# Designing a minibinder against a ribonuclease P protein

Target, the ribonuclease P protein component from an Actinomycetes bacterium: MAPRQVGRVVARSTFAALRRPSGRAKNGPLQVVFSPLDDHQERAQVAFAVSKRCGGAVERNRIRRRLRSAVELISPPPRPGAYLVRTDPSVGQETFQDLIHCLDECFQKASASNKERTA

Starting minibinder, 90 residues: DEEDDWDDIEFEIVSVTIPRPDGEVTAYDVKGRLRRSDGRYYVEFSAKSSDSSRTRFFTVEFEADAEDEEDAAVVIFRAVVEGFRELASA

This is the structural model for those sequences.
């Protein structure tokens, strides 16, 4: 068994691939950043970073659950890649259907963004 | 306006799985914390798949000079990708 199963991994990879132009979008209380991953993933990976300004731990967990459920209902599914979702405090006021819609638009805009090609 | 939220970020990642005609669907619960100190990022996270009782723990460190929230967000995904890459190769 590899000795790092529960141990520490120290990565010294540069952020060059992660600092390449990425797409971003805002819609309502949602902000989404997209980054294509170097090794093709079969699916979208979505991270939720709900700000402390959105409330205490209970409210933030409620928001995360609603966002997670909303992402699972997006059709067609988001394009493969990495998405980070951030929220304004007003996100708790959105209806569930509005969350689905806002996320879908954000994901489409963020992942469809093609920065000018490097020369 | 307040920029110090990115110095200590709690995050949770759920991989959105696209149904595949020939593959299985696996979701990982990733919970972690990003901290920035002394010009370095420290990302600690746990990963647990739905088909395993084992929880794996990772600590990933980067030298970084990122100054805004978008850079910190990208750091989170890179750390997780590095952790999964190590898991796959072990």
């Amino acid at each position: 068994m590899a000795p790092r199963q529960v141990g520490r991994v120290v990565a010294r990879s540069t952020f060059a691939a992660l600092r390449r132009p990425s797409g971003r979008a805002k819609n309502g209380p949602l902000q989404v950043v997209f980054s294509p991953l170097d090794d093709h993933q079969e699916r979208a990976q979505v991270a939720f970073a709900v700000s402390k300004r959105c409330g205490g731990a209970v409210e933030r967990n409620r928001i995360r659950r609603r966002l997670r459920s909303a992402v699972e209902l997006i059709s067609p599914p988001p394009r493969p890649g990495a998405y980070l979702v951030r929220t304004d405090p007003s996100v708790g006021q959105e209806t569930f259907q509005d969350l689905i819609h806002c996320l879908d638009e954000c994901f489409q805009k963020a992942s469809a963004s093609n920065k000018e090609r490097t020369a | 306006d307040e920029e110090d939220d990115w110095d200590d970020i709690e995050f949770e990642i759920v991989s959105v799985t696209i149904p595949r005609p020939d593959g299985e669907v696996t979701a990982y619960d990733v919970k972690g914390r990003l901290r920035r100190s002394d010009g370095r990022y420290y990302v600690e996270f746990s990963a647990k798949s739905s088909d395993s009782s084992r929880t794996r723990f990772f600590t990933v460190e980067f030298e970084a000079d990122a100054e805004d929230e978008e850079d910190a967000a990208v750091v989170i995904f890179r750390a997780v990708v590095e952790g999964f890459r190590e898991l796959a190769s072990a």

The starting binder pairs strand 1 with target V46 and F48, and strand 6 with target V9. Its helix lies against target F15, L18 and L84, and arginines dot the site. All structures and binding changes here are computed, and none has been checked by experiment.

## Candidate 1

Q: Binder T59, on strand 6, makes a backbone hydrogen bond with target V9. Should I expect T59D to leave binding intact, or change it?

A: Leave it intact, as modelled. D59 adds a salt bridge to target R8 and a backbone bond to target A11, for no net gain. The starting design remains the current lead.

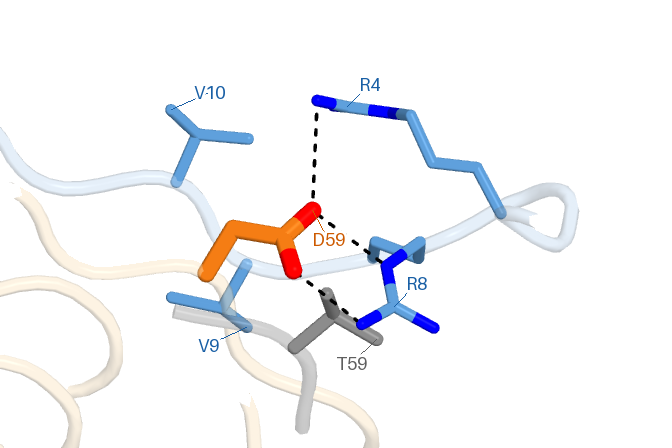
T59D near target R4, R8, V9 and V10, with the old side chain gray, the new one orange and target residues blue. The close-ups each come from a single predicted structure, whose polar contacts are dashed; the text follows the consensus of the predictions, so the two can differ.

## Candidate 2

Q: Does T59R, at that same position beside target V9, hurt predicted binding?

A: No, it helps, and this becomes the current lead. R59 sits near the like-charged target R4, which cannot explain the gain. The benefit may come from a shifted pose, in which binder I9 and D68 reach target R86 and R19, respectively.

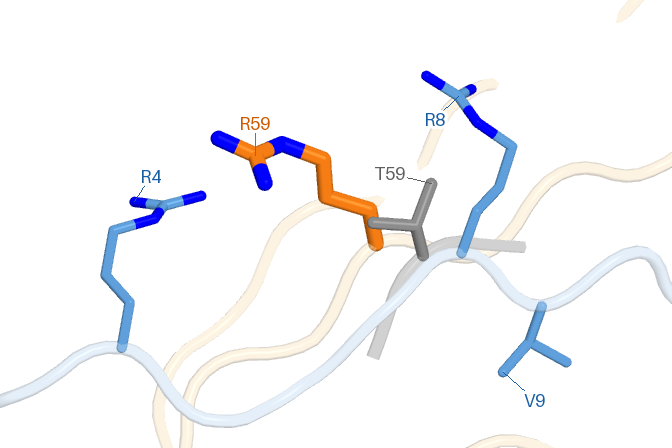
T59R with target R4, R8 and V9.

## Candidate 3

Q: Binder R54, on strand 6, grazes target P3. How would R54K change the interaction?

A: It likely wouldn't, by prediction. K54 keeps the charge and has no lasting target contact, suggesting a peripheral position. The current lead stays.

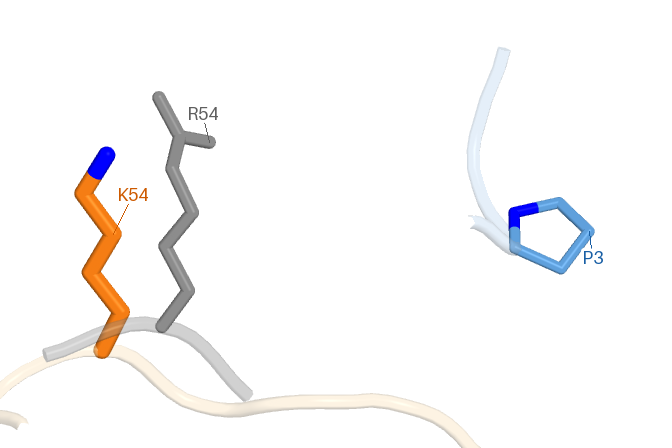
R54K with target P3.

## Candidate 4

Q: Binder I76, in the helix, lightly brushes target A47 and L84. Should I expect I76Y to change binding?

A: Yes, for the worse in the model. Y76 finds no steady partner, and the pose moves. The larger ring may fit poorly where isoleucine sat.

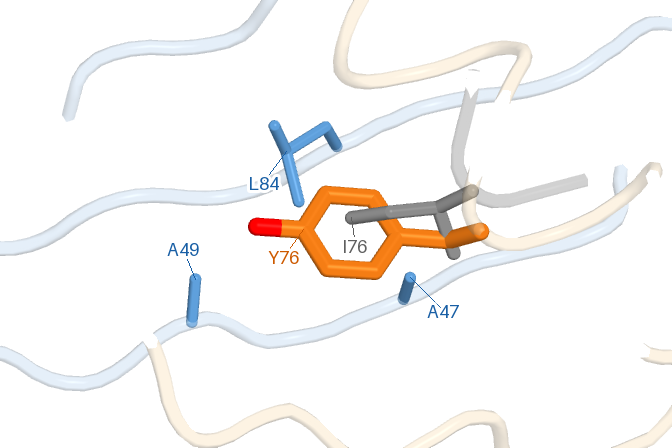
I76Y with target A47, A49 and L84.

## Candidate 5

Q: Binder I13, on strand 1, rests against target A47, while R56, on strand 6, skims target Q5. Does pairing I13V with R56S hurt binding?

A: Yes, predicted binding weakens. V13 still meets target A47, S56 has no stable contact, and the binder shifts. Both side chains shrink, but neither can be blamed alone.

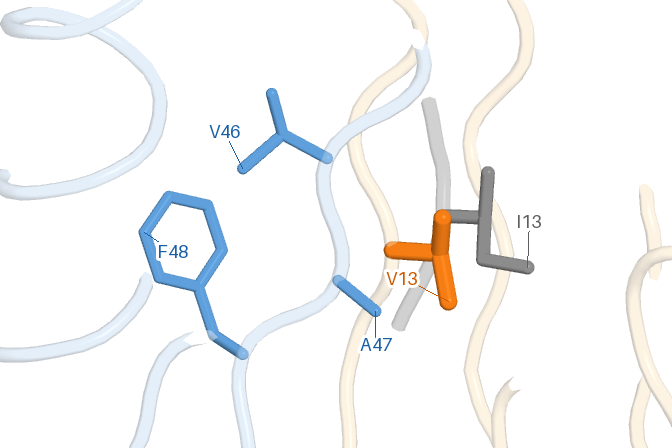
I13V with target V46, A47 and F48.

## Candidate 6

Q: Binder E82, in the helix, only just reaches target V9. How would E82D change the interaction?

A: It is predicted to weaken it. D82 loses that touch and the pose changes. So faint a contact explains little, though aspartate's lower helix propensity may matter.

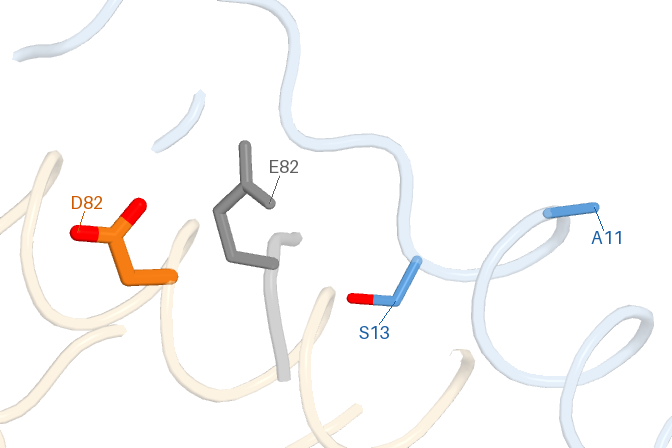
E82D with target A11 and S13.

## Candidate 7

Q: Binder E2, in the N-terminal loop, grazes target R53. Should I expect E2Q to leave binding intact?

A: No, computed binding worsens. Q2 holds no steady contact, and the binder repositions. Removing a negative charge may reduce attraction to this basic patch.

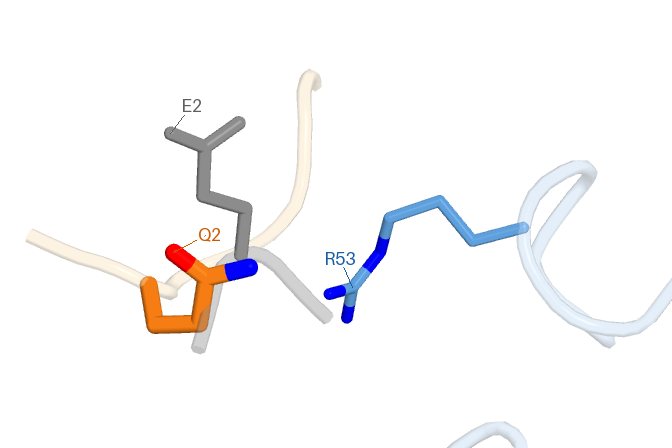
E2Q with target R53.

## Candidate 8

Q: In the current lead, E61 on strand 6 forms a salt bridge with target R8 and backbone bonds with target V9 and A11. Does E61Q hurt binding?

A: Yes, the model says it does. Q61 keeps none of these contacts in the altered pose. Glutamine is similar in size but neutral, so the charge probably helps hold the strand in place.

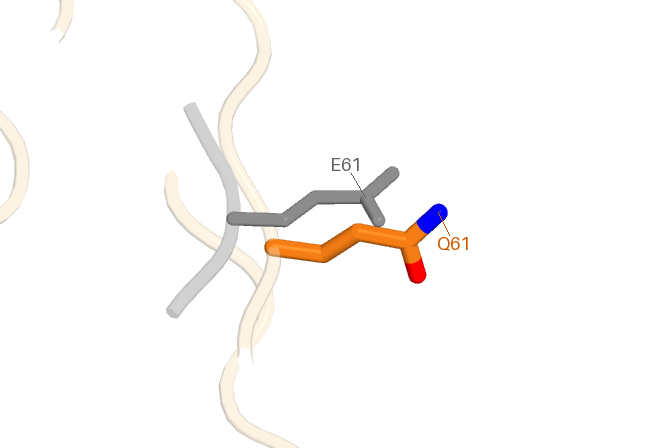
E61Q, with the old binder overlaid on the new pose and no target residue near enough to draw.

## Candidate 9

Q: Binder F57, on strand 6, lies against target A2, and helix residue V74 against target L18 and L37. How would F57Y with V74N change the interaction?

A: Predicted binding stays about the same, and the current lead is kept. Y57 meets target V6, while N74 only brushes target L18 and nearby residues. Both may be tolerated, or their effects may cancel.

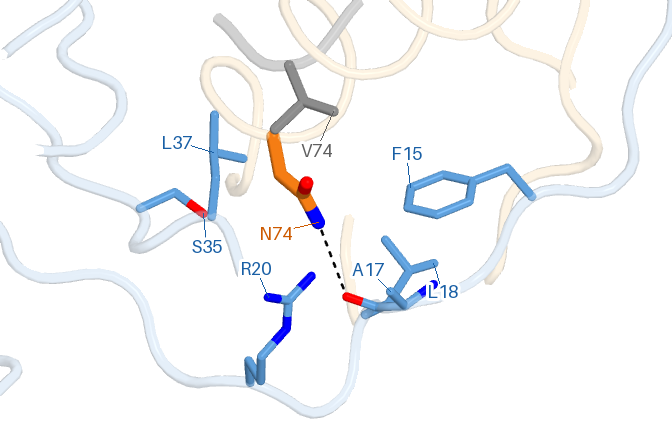
V74N with target F15, L18, S35 and L37.

## Candidate 10

Q: Should I expect E61Y, replacing the glutamate that bridges to target R8, to change binding?

A: Yes, a decline is predicted. The pose shifts, and Y61 merely skims target A11 and R12. As with glutamine, the salt bridge and backbone bonds vanish, again suggesting a need for negative charge.

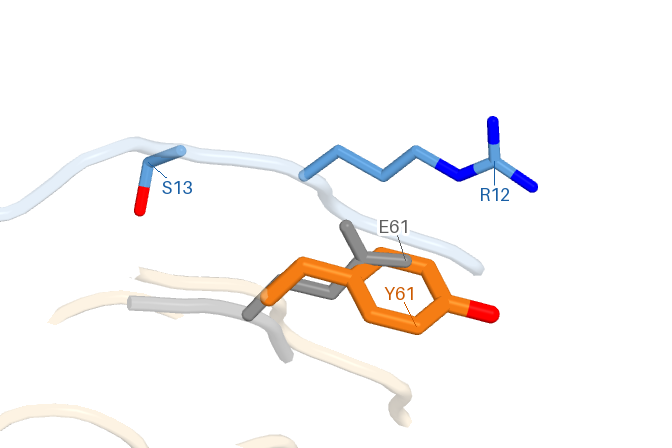
E61Y with target R12 and S13, the old binder overlaid on the new pose.

## Candidate 11

Q: Does F57M, removing the binder ring that rests on target A2, hurt binding?

A: No, modelled binding is essentially unchanged, so the current lead stands. M57 lightly touches target R4, Q5 and V6. An aromatic ring seems dispensable here.

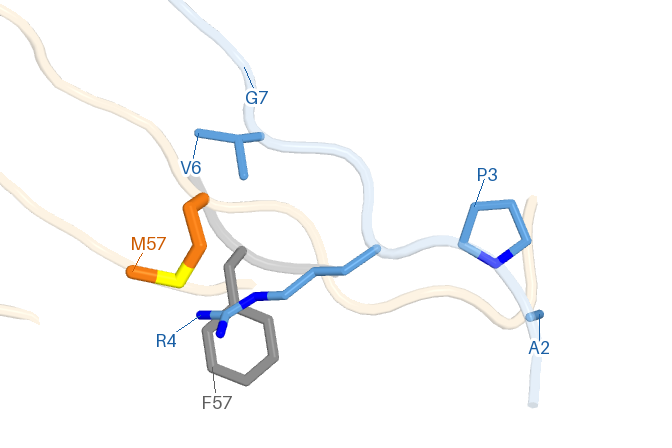
F57M with target A2, R4 and V6.

## Candidate 12

Q: Binder V75, in the helix, sits against target F15. How would V75D change the interaction?

A: It would weaken it, the model predicts. The binder shifts, leaving D75 in faint contact with target A17 through R20 and S35. A carboxylate probably suits the nonpolar ring of target F15 poorly.

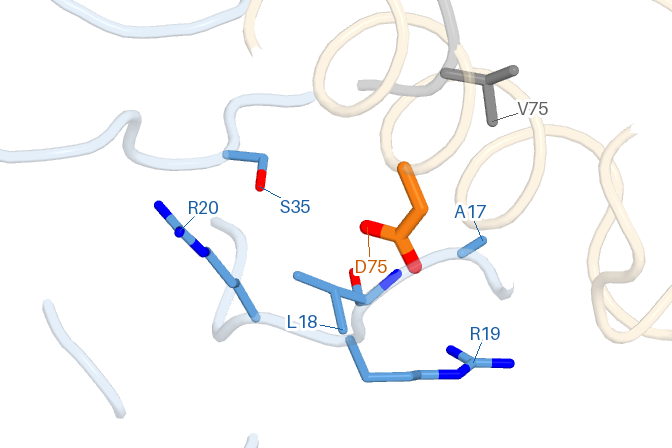
V75D with target L18, R19, R20 and S35, the old binder overlaid on the new pose.

## Candidate 13

Q: Binder E12, on strand 1, pairs its backbone with target F48 and leans on target R64. Should I expect E12K to change binding?

A: Yes, it is predicted to be far worse. The model cannot place the binder with confidence, so the new contacts are unknown. Repulsion between lysine and target R64 is a plausible cause.

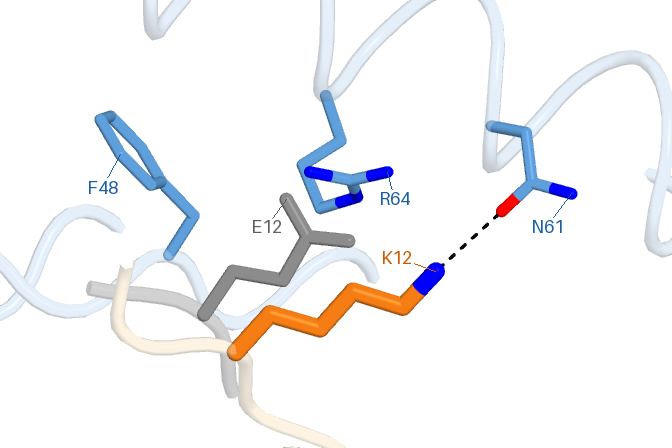
E12K with target F48, N61 and R64.

## Candidate 14

Q: Binder R56 skims target Q5, and V75 sits against target F15. Does combining R56Y and V75L hurt binding?

A: No, predicted binding improves, and both substitutions enter the current lead. Y56 has no steady contact, L75 stays on target F15, and strand 6 gains contacts with target V9 and S13. Leucine may cover the ring better, but neither substitution is tested alone.

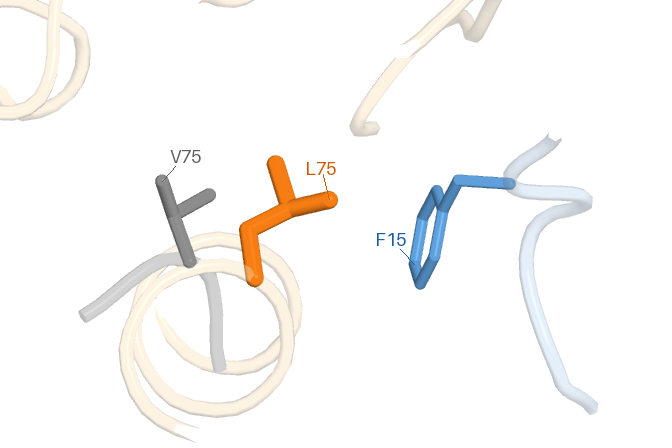
V75L with target F15.

## Candidate 15

Q: Binder A73, in the helix, touches target L84. How would A73V change the interaction?

A: It is expected to strengthen it, and this becomes the current lead. V73 contacts target V33, A82, Y83 and L84, likely filling nonpolar space that alanine leaves open. Binder E70 and D71 also gain salt bridges to target R117 and R19, respectively.

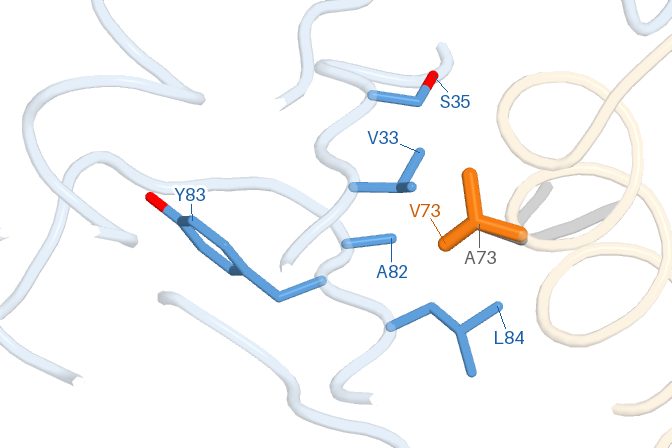
A73V with target V33, A82, Y83 and L84.

## Candidate 16

Q: Binder T17, on strand 2, hydrogen-bonds to target R43 and Q45, while V74 contacts target L18 and L37. Should I expect T17D with V74N to leave binding intact?

A: No, the prediction worsens. D17 forms a salt bridge with target R43 but loses the Q45 bond, and N74 trades nonpolar packing for a hydrogen bond to target S35. The new polar contacts apparently fail to compensate, though the two effects cannot be separated.

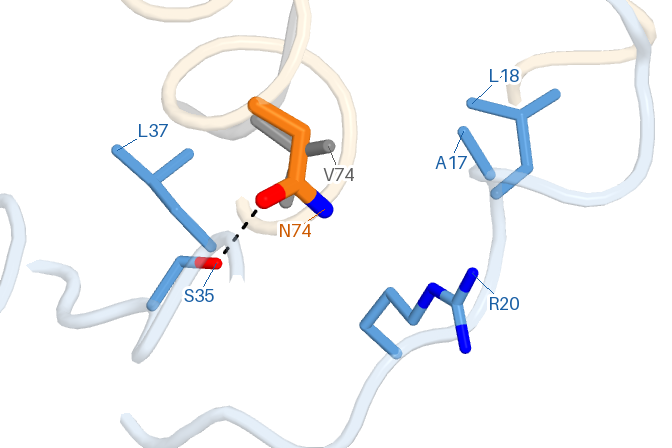
V74N with target L18, S35 and L37.

## What this target wants

The best design is candidate 15, carrying R56Y, T59R, A73V and V75L. Its interface is modelled with confidence, and its predicted binding is far better than the starting design's.

Final sequence: DEEDDWDDIEFEIVSVTIPRPDGEVTAYDVKGRLRRSDGRYYVEFSAKSSDSSRTYFFRVEFEADAEDEEDAVVLIFRAVVEGFRELASA

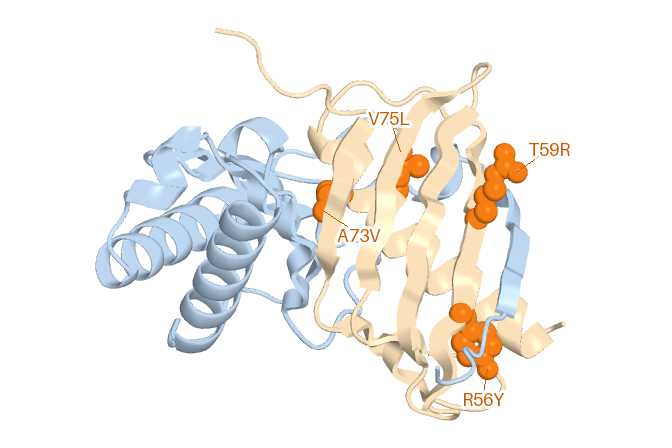
The final complex, with the target pale blue, the binder pale orange and side chains that differ from the start as orange spheres.

The predictions favor backbone pairing along two strands: binder E12 with target F48, and binder positions 57 to 63 with the target stretch from G7 to F15. They also favor a nonpolar helix face, with binder V73 against target V33 and L84, L75 against target F15, and F77 against target A47 and A82.

Acidic side chains suit binder positions 12 and 61, which in the final model form salt bridges with target R64 and R68, and with target R12, respectively. Keeping glutamate at binder positions 2 and 82 is also favored. Charge matching is no universal rule, however, since arginine outperforms aspartate at binder position 59.

Binder positions 54 and 57 tolerate the changes tried. The predictions argue against reversing the charge at binder position 12, neutralizing 61, placing an acid at 75 or fitting a bulky ring at 76.